The target is a bacterial pyruvate/ketoisovalerate oxidoreductase catalytic domain-containing protein.

Target sequence: MDTGKHGKRVSRRKDKMTERIIVAGEGGQGIMLLGKVLAEAGMLGGKYVTWLPAYGAEVRGGTAHCMVTLSDSPIGSPYIEKADTAIILNSPSFGKFKNRVKQNGVFFVNSSLVEPKQLKGFRMFWHPFTSIAVETGNIKVANMVAIGCLLAFKEVVTKKSVLAVIQNHTPADRPQIGEVNRRALEEGMKLA

Starting nanobody, numbered sequentially along the chain: QVQLVESGGGLVQAGGSLRLSCAASGYTFSIKVYGWFRQAPGKEREGVAAMFASSGYALYADSVKGRFTISRDKGKNTVYLQMDSLKPEDTATYYCAASVGSGPYLYFAHWGQGTQVTVSS

Modelled complex:
Amino acid sequence: MDTGKHGKRVSRRKDKMTERIIVAGEGGQGIMLLGKVLAEAGMLGGKYVTWLPAYGAEVRGGTAHCMVTLSDSPIGSPYIEKADTAIILNSPSFGKFKNRVKQNGVFFVNSSLVEPKQLKGFRMFWHPFTSIAVETGNIKVANMVAIGCLLAFKEVVTKKSVLAVIQNHTPADRPQIGEVNRRALEEGMKLA
Amino acid sequence: QVQLVESGGGLVQAGGSLRLSCAASGYTFSIKVYGWFRQAPGKEREGVAAMFASSGYALYADSVKGRFTISRDKGKNTVYLQMDSLKPEDTATYYCAASVGSGPYLYFAHWGQGTQVTVSS
């Protein structure tokens, strides 16, 4: 029935999405910034967002992590028991978080620092994020390469929103920082 | 604790211009991002423009880029949306929104009541 005036049978809104992301690596790899960029980009797009950084002992022993939830609906708890997606930048973090991803979830793992292997029941993306960052001009932008790879696979936030957040975090007297982050993001987007 | 009131909507011919205002009051120094959103009948609410309170850096939806400009008068705690070259497709209720930080939570927590913009051919 397509006459239009008798009322709508089905909402025209898209299905609500929720994406739970664990980001882990060592402190010098910009893990907290990686999560914060995703969180702020999601918020700019009108989503409900949480960003929960690691506590206490979890920042020792060569690991740090944060938890990012992006949702079209209000979020109850910022804590993530099982993530939809894990972004893993070093080997200790892979060991620590390999069991924290839902069945059929996805991993993005830095093959520059983690020996590739397949985990049954997961989608795995192995890319040398650190090596790509070095080639792009700065080892510290491996976090942006990883974000780019995620966005190419699943647009949990838009490239445009990520770029806006990058620009907002770029000191006015150091614009080259924004440029190398932008290039890293774009190189990452070529990987998926 | 933050109140937002939009004004400036109305009826305008295609090709025309309108300037929406959003007066912010209350605990406004906590605002991180100002946003303009719109919702046309039968459609989902969509983001139109956003601006970081600290840097003034702005982001626009592709459908309005080059035609709309978000700006702010800090002295009056007022955010504007200048809308030029209006099209019938821009017809919607326009909402001002503000984001504050609350622990680990980030989202547009404060919304105005909306102002109607109607663009006739």
């Amino acid at each position: 029935m397509d006459t239009g005036k008798h009322g709508k049978r089905v909402s025209r809104r898209k299905d609500k999405m929720t994406e739970r992301i664990i980001v882990a690596g060592e402190g010098g790899q910009g893990i907290m910034l990686l999560g914060k960029v995703l969180a702020e980009a999601g918020m700019l797009g009108g989503k409900y967002v949480t960003w929960l950084p690691a506590y206490g002992a979890e920042v020792r022993g060569g690991t740090a992590h944060c938890m990012v939830t992006l949702s079209d609906s209000p979020i109850g708890s910022p804590y993530i028991e099982k993530a939809d997606t894990a972004i893993i930048l070093n080997s200790p973090s892979f060991g620590k978080f390999k069991n924290r991803v839902k069945q059929n979830g996805v991993f993005f793992v830095n093959s520059s620092l983690v020996e590739p292997k397949q985990l049954k029941g997961f989608r795995m993306f192995w890319h040398p994020f650190t090596s790509i960052a070095v080639e792009t001009g700065n080892i510290k932008v491996a976090n942006m390469v990883a974000i780019g790879c995620l966005l190419a696979f699943k647009e949990v936030v838009t490239k445009k929103s990520v770029l806006a957040v990058i620009q907002n975090h770029t000191p006015a007297d150091r614009p080259q920082i924004g440029e190398v982050n932008r290039r890293a993001l774009e190189e990452g987007m070529k990987l998926a | 604790q933050v109140q937002l009131v939009e004004s400036g909507g109305g009826l305008v011919q295609a090709g025309g211009s309108l300037r929406l205002s959003c007066a912010a009051s209350g605990y406004t120094f906590s605002i991180k991002v100002y946003g303009w959103f719109r919702q046309a009948p039968g459609k989902e609410r969509e983001g139109v423009a956003a601006m970081f309170a600290s840097s003034g850096y702005a982001l626009y939806a592709d459908s309005v880029k080059g035609r709309f400009t978000i700006s702010r008068d800090k002295g009056k705690n007022t955010v504007y949306l200048q809308m030029d070259s209006l099209k019938p497709e821009d017809t919607a209720t326009y909402y001002c929104a503000a984001s504050v930080g609350s622990g680990p939570y980030l989202y547009f927590a404060h919304w105005g009541q909306g102002t109607q913009v109607t663009v006739s051919s």

All structures and binding outcomes here are predicted rather than measured.

Compared with the starting design, the candidate carrying F52Y/L106M shows a predicted gain in affinity. In CDR2, Tyr52 keeps phenylalanine's contacts with target Leu44 and Asn168, gives up Ala164 and Val165, and adds a hydrogen bond to Glu40. In CDR3, Met106 still lies against target Ala39 and Met43 but trades packing on Val49 for Trp51. Either mutation could be responsible, and both enter the baseline.

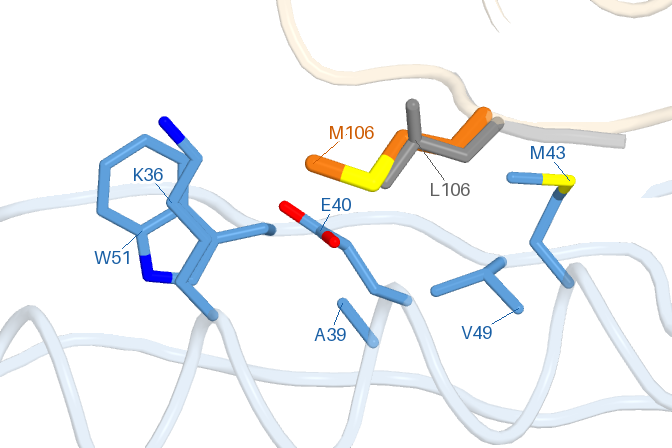
L106M, with the old side chain gray, the new one orange, and target residues including Ala39, Met43 and Trp51 blue. Throughout, dashed lines are the polar contacts of just the one model drawn; the text follows the consensus of the predictions, so the two can differ.

The predicted effect of Y52H/L59I on binding is severely detrimental. No reliable complex emerges, so the new contacts are unknown. The shorter histidine may miss target Glu40, or the beta-branched isoleucine may fit poorly where the binder's Leu59 meets target Leu44, Lys160, Ser161 and Ala164. Neither is kept.

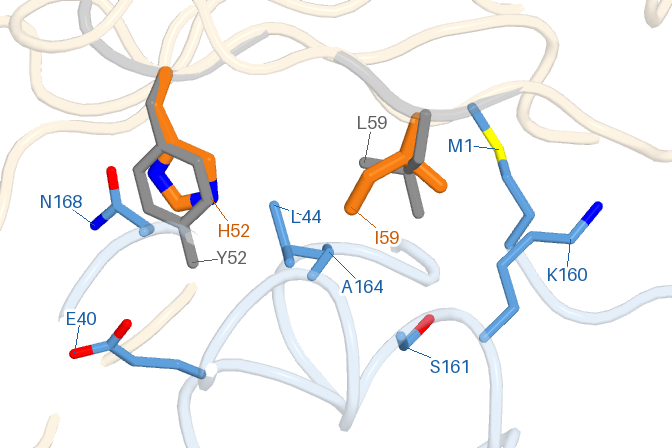
Y52H/L59I overlaid on the baseline pose, with target Glu40, Leu44, Lys160 and Asn168.

Y57L makes for a better predicted binder and joins the baseline. This CDR2 tyrosine rests on Ala164 and Gln167 of a target helix, and leucine keeps both while adding Asn168. A compact aliphatic side chain may follow the helix surface better than a flat ring.

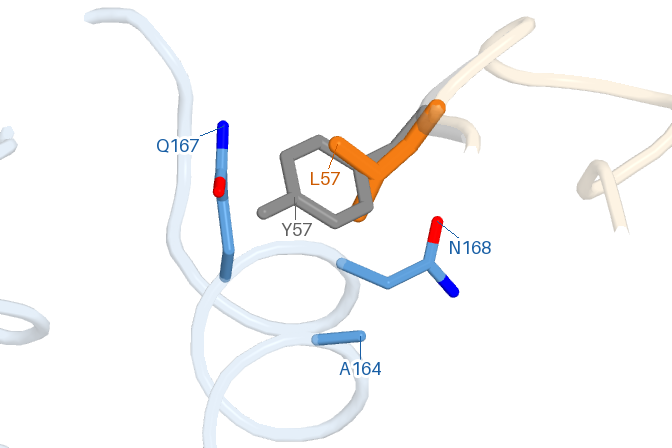
Y57L beside target Ala164, Gln167 and Asn168.

M106I renders the nanobody far less potent in predicted binding and is dropped. The backbone hydrogen bond to target Val49 survives, but isoleucine packs against Met43 and Val49 and loses Ala39 and Trp51. Methionine's longer, unbranched chain probably supplies reach that hydrophobicity alone cannot.

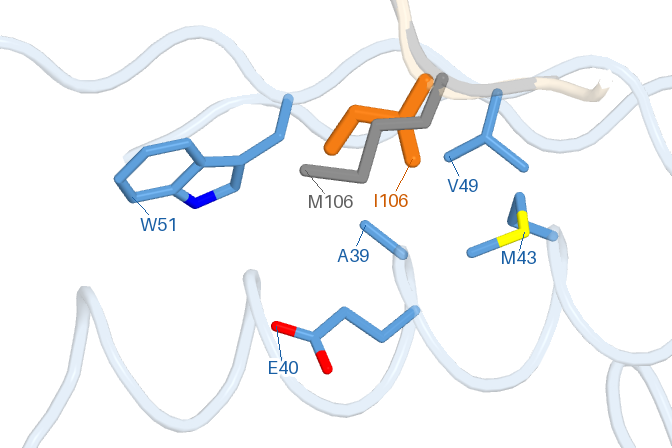
M106I among target Ala39, Met43, Val49 and Trp51.

With Y52D/Y105A, the nanobody is expected to hold the target much less firmly, so the baseline stands. The model cannot place this candidate reliably. Aspartate would bring a negative charge near target Glu40, while alanine removes the CDR3 side chain that touches target Thr50 and hydrogen-bonds to the Gly76 backbone. Both are plausible costs.

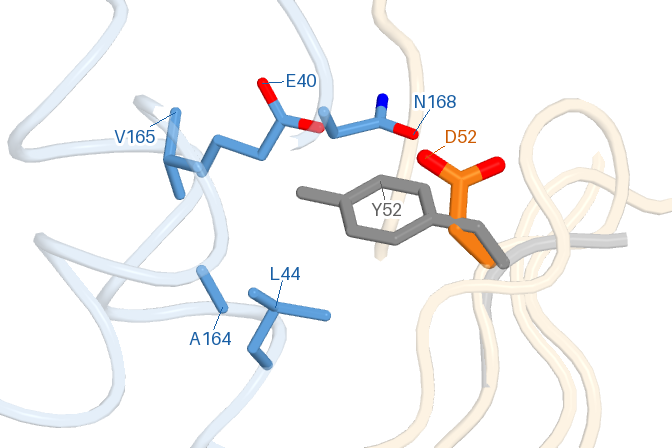
Y52D overlaid on the baseline pose, with target Glu40, Leu44 and Asn168.

When S99D is modelled, the complex is strongly destabilized, and the mutation is discarded. Ser99 in CDR3 sits against target Met43. The aspartate variant gives no trustworthy structure, but burying a carboxylate beside a nonpolar side chain would likely be costly.

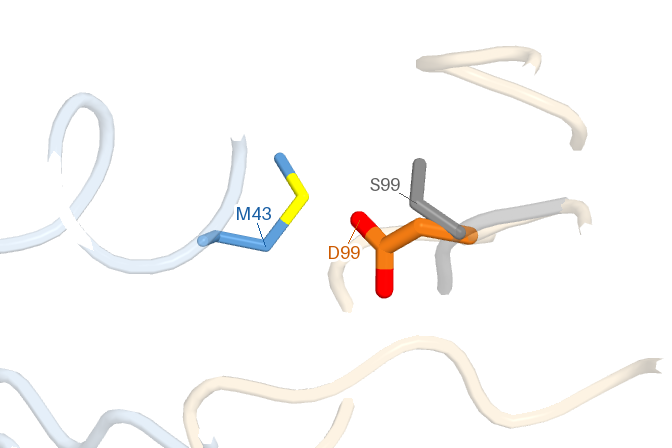
S99D overlaid on the baseline pose, with target Met43.

Relative to the baseline, Y52K/F108M shows a large predicted loss of affinity and is set aside. Lysine might seem a natural partner for target Glu40, but it lacks the ring that lies on Leu44 and Asn168. The Phe108 ring in CDR3, which meets target Met43 and Gly46, also goes. The binding geometry is uncertain, and the two effects cannot be separated.

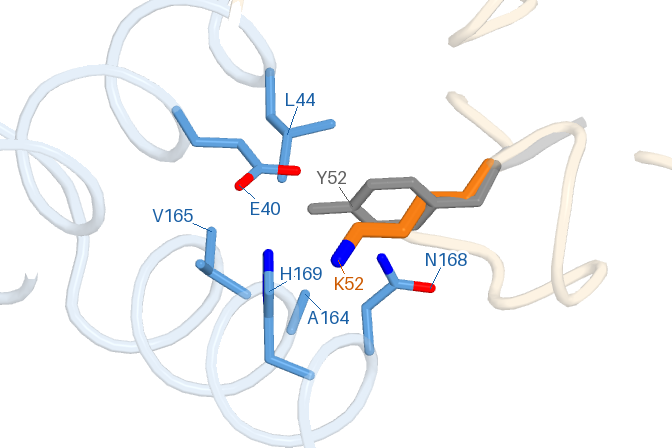
Y52K overlaid on the baseline pose, with target Glu40, Leu44 and Asn168.

The computed effect of L57Y/L59N is highly unfavorable, so both leucines stay. Restoring Tyr57 forfeits the contact with target Asn168, undoing an earlier gain. Asn59 touches target Lys160 and Ala164 but loses Leu44 and Ser161, suggesting an added cost from breaking a leucine-to-leucine hydrophobic contact.

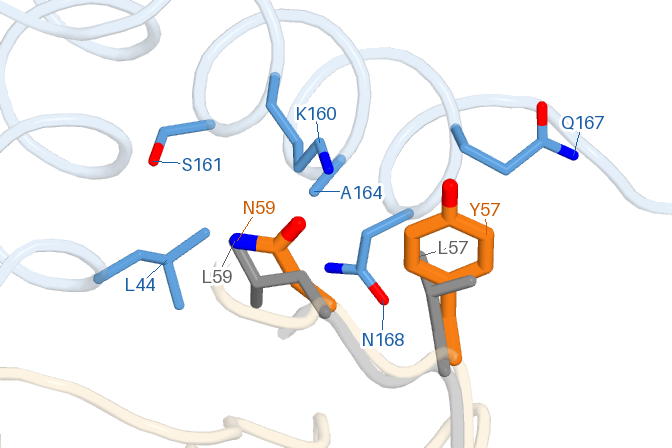
L57Y/L59N with target Leu44, Lys160, Ala164 and Asn168.

Y105I makes for a much worse predicted binder and is not kept. Isoleucine only grazes target Val49 and Thr50, whereas tyrosine packs against Thr50 and hydrogen-bonds to the Gly76 backbone. The site appears to reward a long ring with a polar tip.

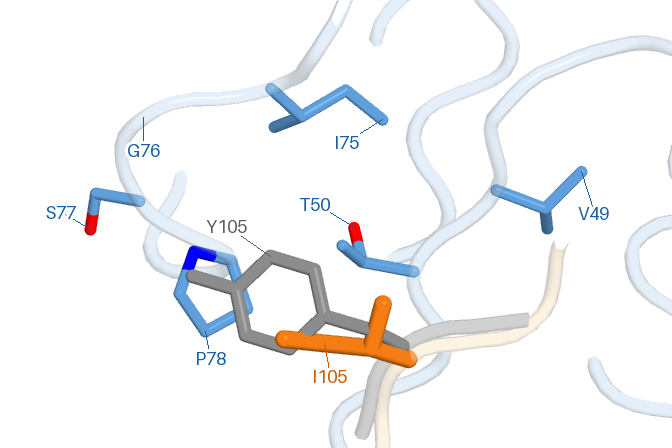
Y105I near target Val49, Thr50 and Gly76.

S55I/Y107S leaves the nanobody far weaker in predicted binding, and the baseline holds. In CDR2, Ile55 replaces serine's hydrogen bond to target Asn168 with simple packing. In CDR3, Ser107 still touches target Tyr48 and adds a hydrogen bond to the Val49 backbone. Elsewhere, binder Val33, Met106 and Phe108 lose target Leu44, Met43 and Gly46, respectively. New contacts from binder Tyr105 to target Pro78 and from binder Met106 to target Glu40 apparently do not compensate.

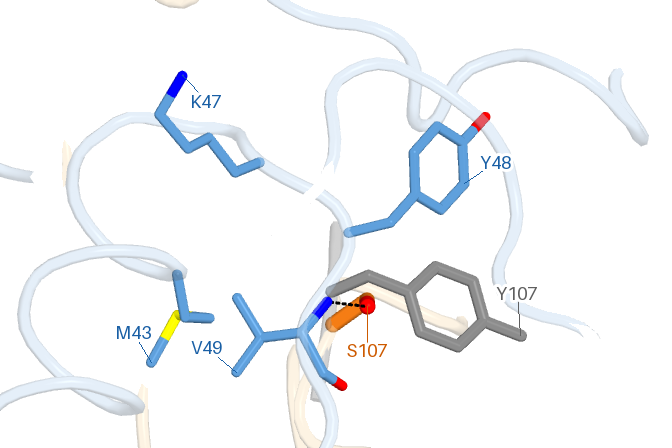
Y107S beside target Lys47, Tyr48 and Val49.

With Y52N, the predicted grip on the target is much looser, so tyrosine stays. No dependable complex is found. Asparagine can form hydrogen bonds, but is probably too short to reach target Glu40 while covering Leu44 and Asn168.

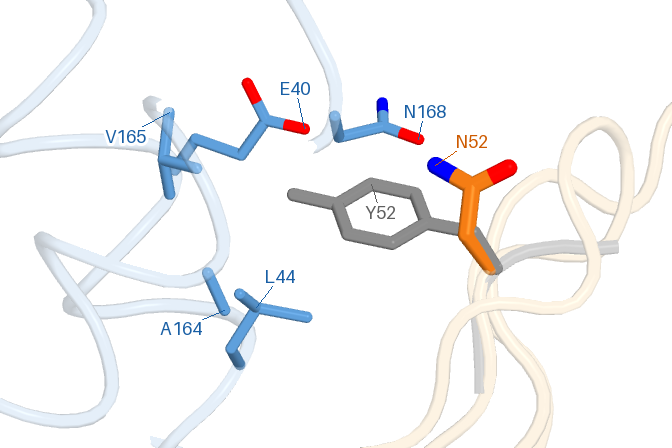
Y52N overlaid on the baseline pose, with target Glu40, Leu44 and Asn168.

When S99T/F108Y is modelled, the complex is stabilized, and this candidate becomes the baseline. Thr99 touches target Met43 as serine does. Tyr108 keeps target Gly46 but loses Met43, as does Val33 in CDR1 lose its own Met43 contact. The mutations add only a methyl and a hydroxyl, and the contacts do not explain the gain.

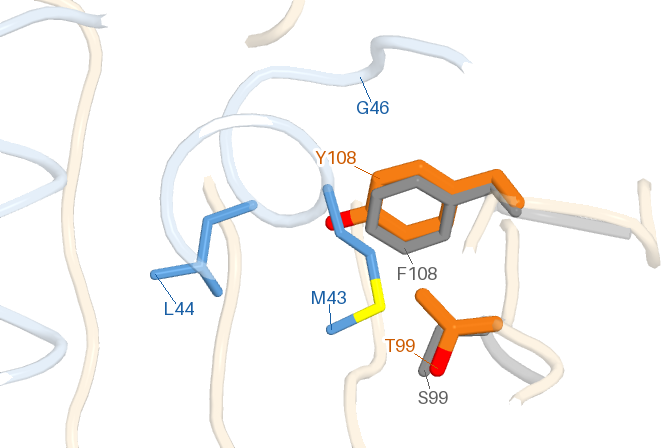
S99T/F108Y with target Met43, Leu44 and Gly46.

Against that baseline, Y105S/Y107I shows a steep drop in predicted affinity and is rejected. Ser105 loses the hydrogen bond to target Gly76 and merely brushes Val49 and Thr50, echoing Y105I, while Ile107 retains target Tyr48. Binder Tyr108 shifts from target Gly46 to Met43. In the framework, Tyr60 loses its backbone hydrogen bond to target Lys160, and binder Lys65 comes near that lysine, possibly repelling it.

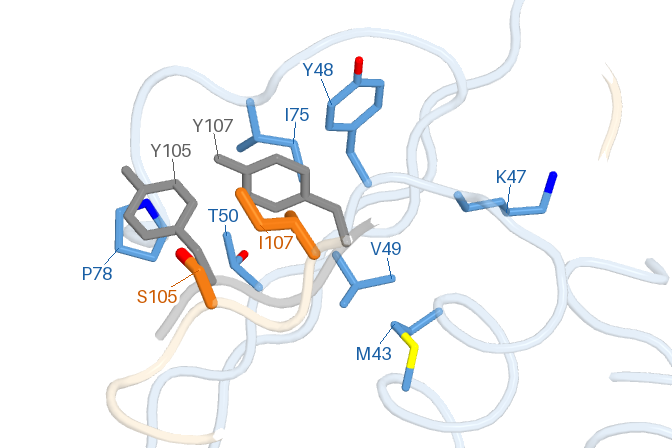
Y105S/Y107I with target Tyr48, Val49 and Thr50.

The effect of Y52R/L59N on predicted binding is very damaging, and neither mutation is retained. The model settles on no convincing arrangement. Arginine's charge may be no substitute for tyrosine's fit against target Glu40 and Leu44, and Asn59 again removes a hydrophobic partner for that leucine.

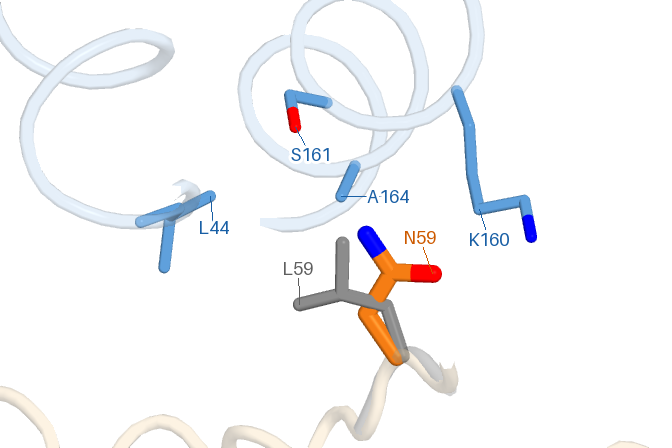
L59N overlaid on the baseline pose, with target Leu44, Lys160 and Ser161.

P104L/M106N makes for a worse predicted binder, leaving the baseline unchanged. Both CDR3 positions keep their backbone hydrogen bonds, to target Trp51 and Val49 respectively. Leu104 packs against target Leu52 instead of Pro78, which binder Tyr105 picks up. Asn106 keeps target Met43 but loses Ala39, as Ile106 does, so reduced nonpolar packing may contribute.

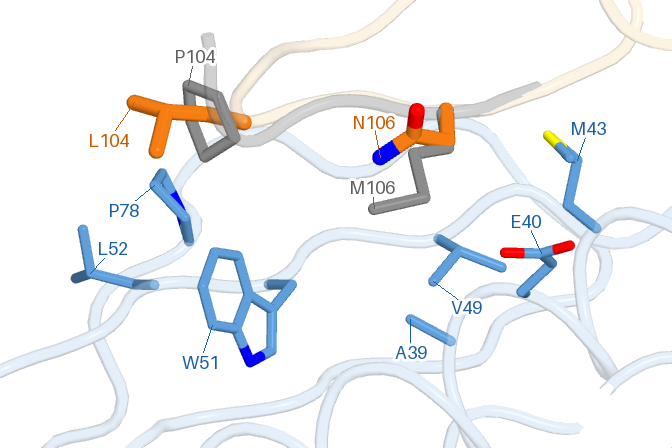
P104L/M106N with target Ala39, Met43, Trp51, Leu52 and Pro78.

L57A/Y107A renders the nanobody less potent in predicted binding and is not adopted. Ala57 keeps target Gln167 and Asn168 but loses Ala164, while Ala107 still meets target Tyr48, presumably over less surface. Binder Ser55 and Tyr105 gain packing on target Asn168 and Pro78, respectively, but target Lys160 again loses its bond to binder Tyr60 and has binder Lys65 nearby.

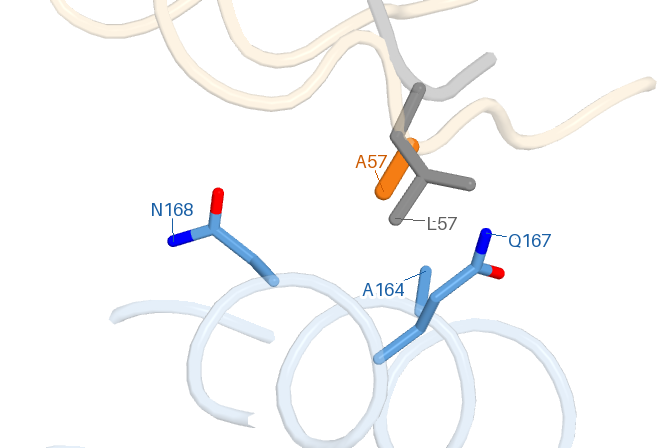
L57A beside target Ala164, Gln167 and Asn168.

With Y52T, the nanobody is predicted to hold the target far less firmly, and the mutation is dropped. There is no credible complex to inspect. Like asparagine, threonine is polar but probably too small to reproduce tyrosine's hydrogen bond to target Glu40 and its packing on Leu44 and Asn168.

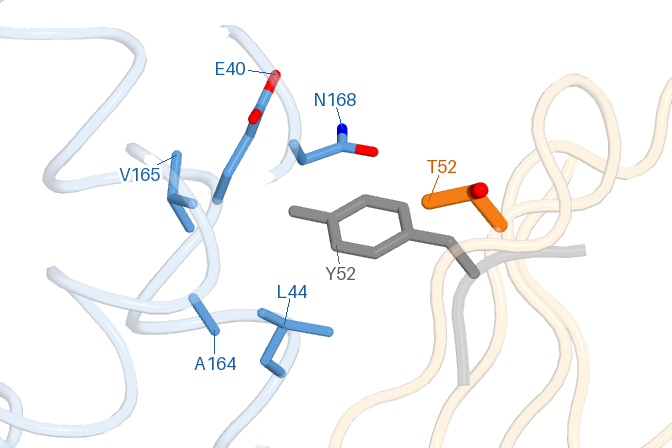
Y52T overlaid on the baseline pose, with target Glu40, Leu44 and Asn168.

The best design overall carries F52Y/Y57L/S99T/L106M/F108Y and is predicted to bind far better than the start, with a confidently modelled interface.

Its sequence: QVQLVESGGGLVQAGGSLRLSCAASGYTFSIKVYGWFRQAPGKEREGVAAMYASSGLALYADSVKGRFTISRDKGKNTVYLQMDSLKPEDTATYYCAATVGSGPYMYYAHWGQGTQVTVSS

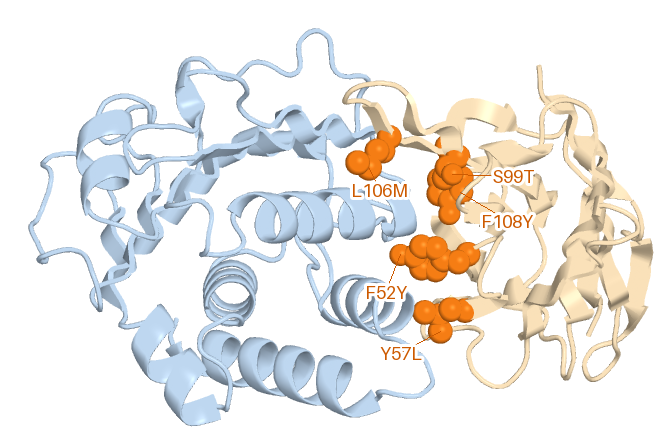
The whole final complex, with the target pale blue, the binder pale orange and the mutated side chains as orange spheres.

For this target, the predictions favor a CDR3 whose backbone at Pro104 and Met106 pairs with the target strand at Trp51 and Val49. Position 106 suits a long, flexible nonpolar side chain reaching target Ala39 and Met43, and position 105 a tyrosine that bonds to the target's Gly76 backbone. Binder Thr99 and Tyr108 are favored as a pair. Tyr107 against target Tyr48 seems worth keeping, though it is never changed alone.

In CDR2, the predictions favor Tyr52 for its ring and its hydrogen bond to target Glu40, and Leu57 against the target helix. Support for a hydrophobic Leu59 and a small, polar Ser55 comes only from paired mutations. Framework Tyr60 and Asp62 engage target Lys160 through a backbone hydrogen bond and a salt bridge. The changes to avoid, by these predictions, are small or charged residues at binder position 52, aspartate at 99, loss of the tyrosine at 105, and shorter or beta-branched side chains at 106.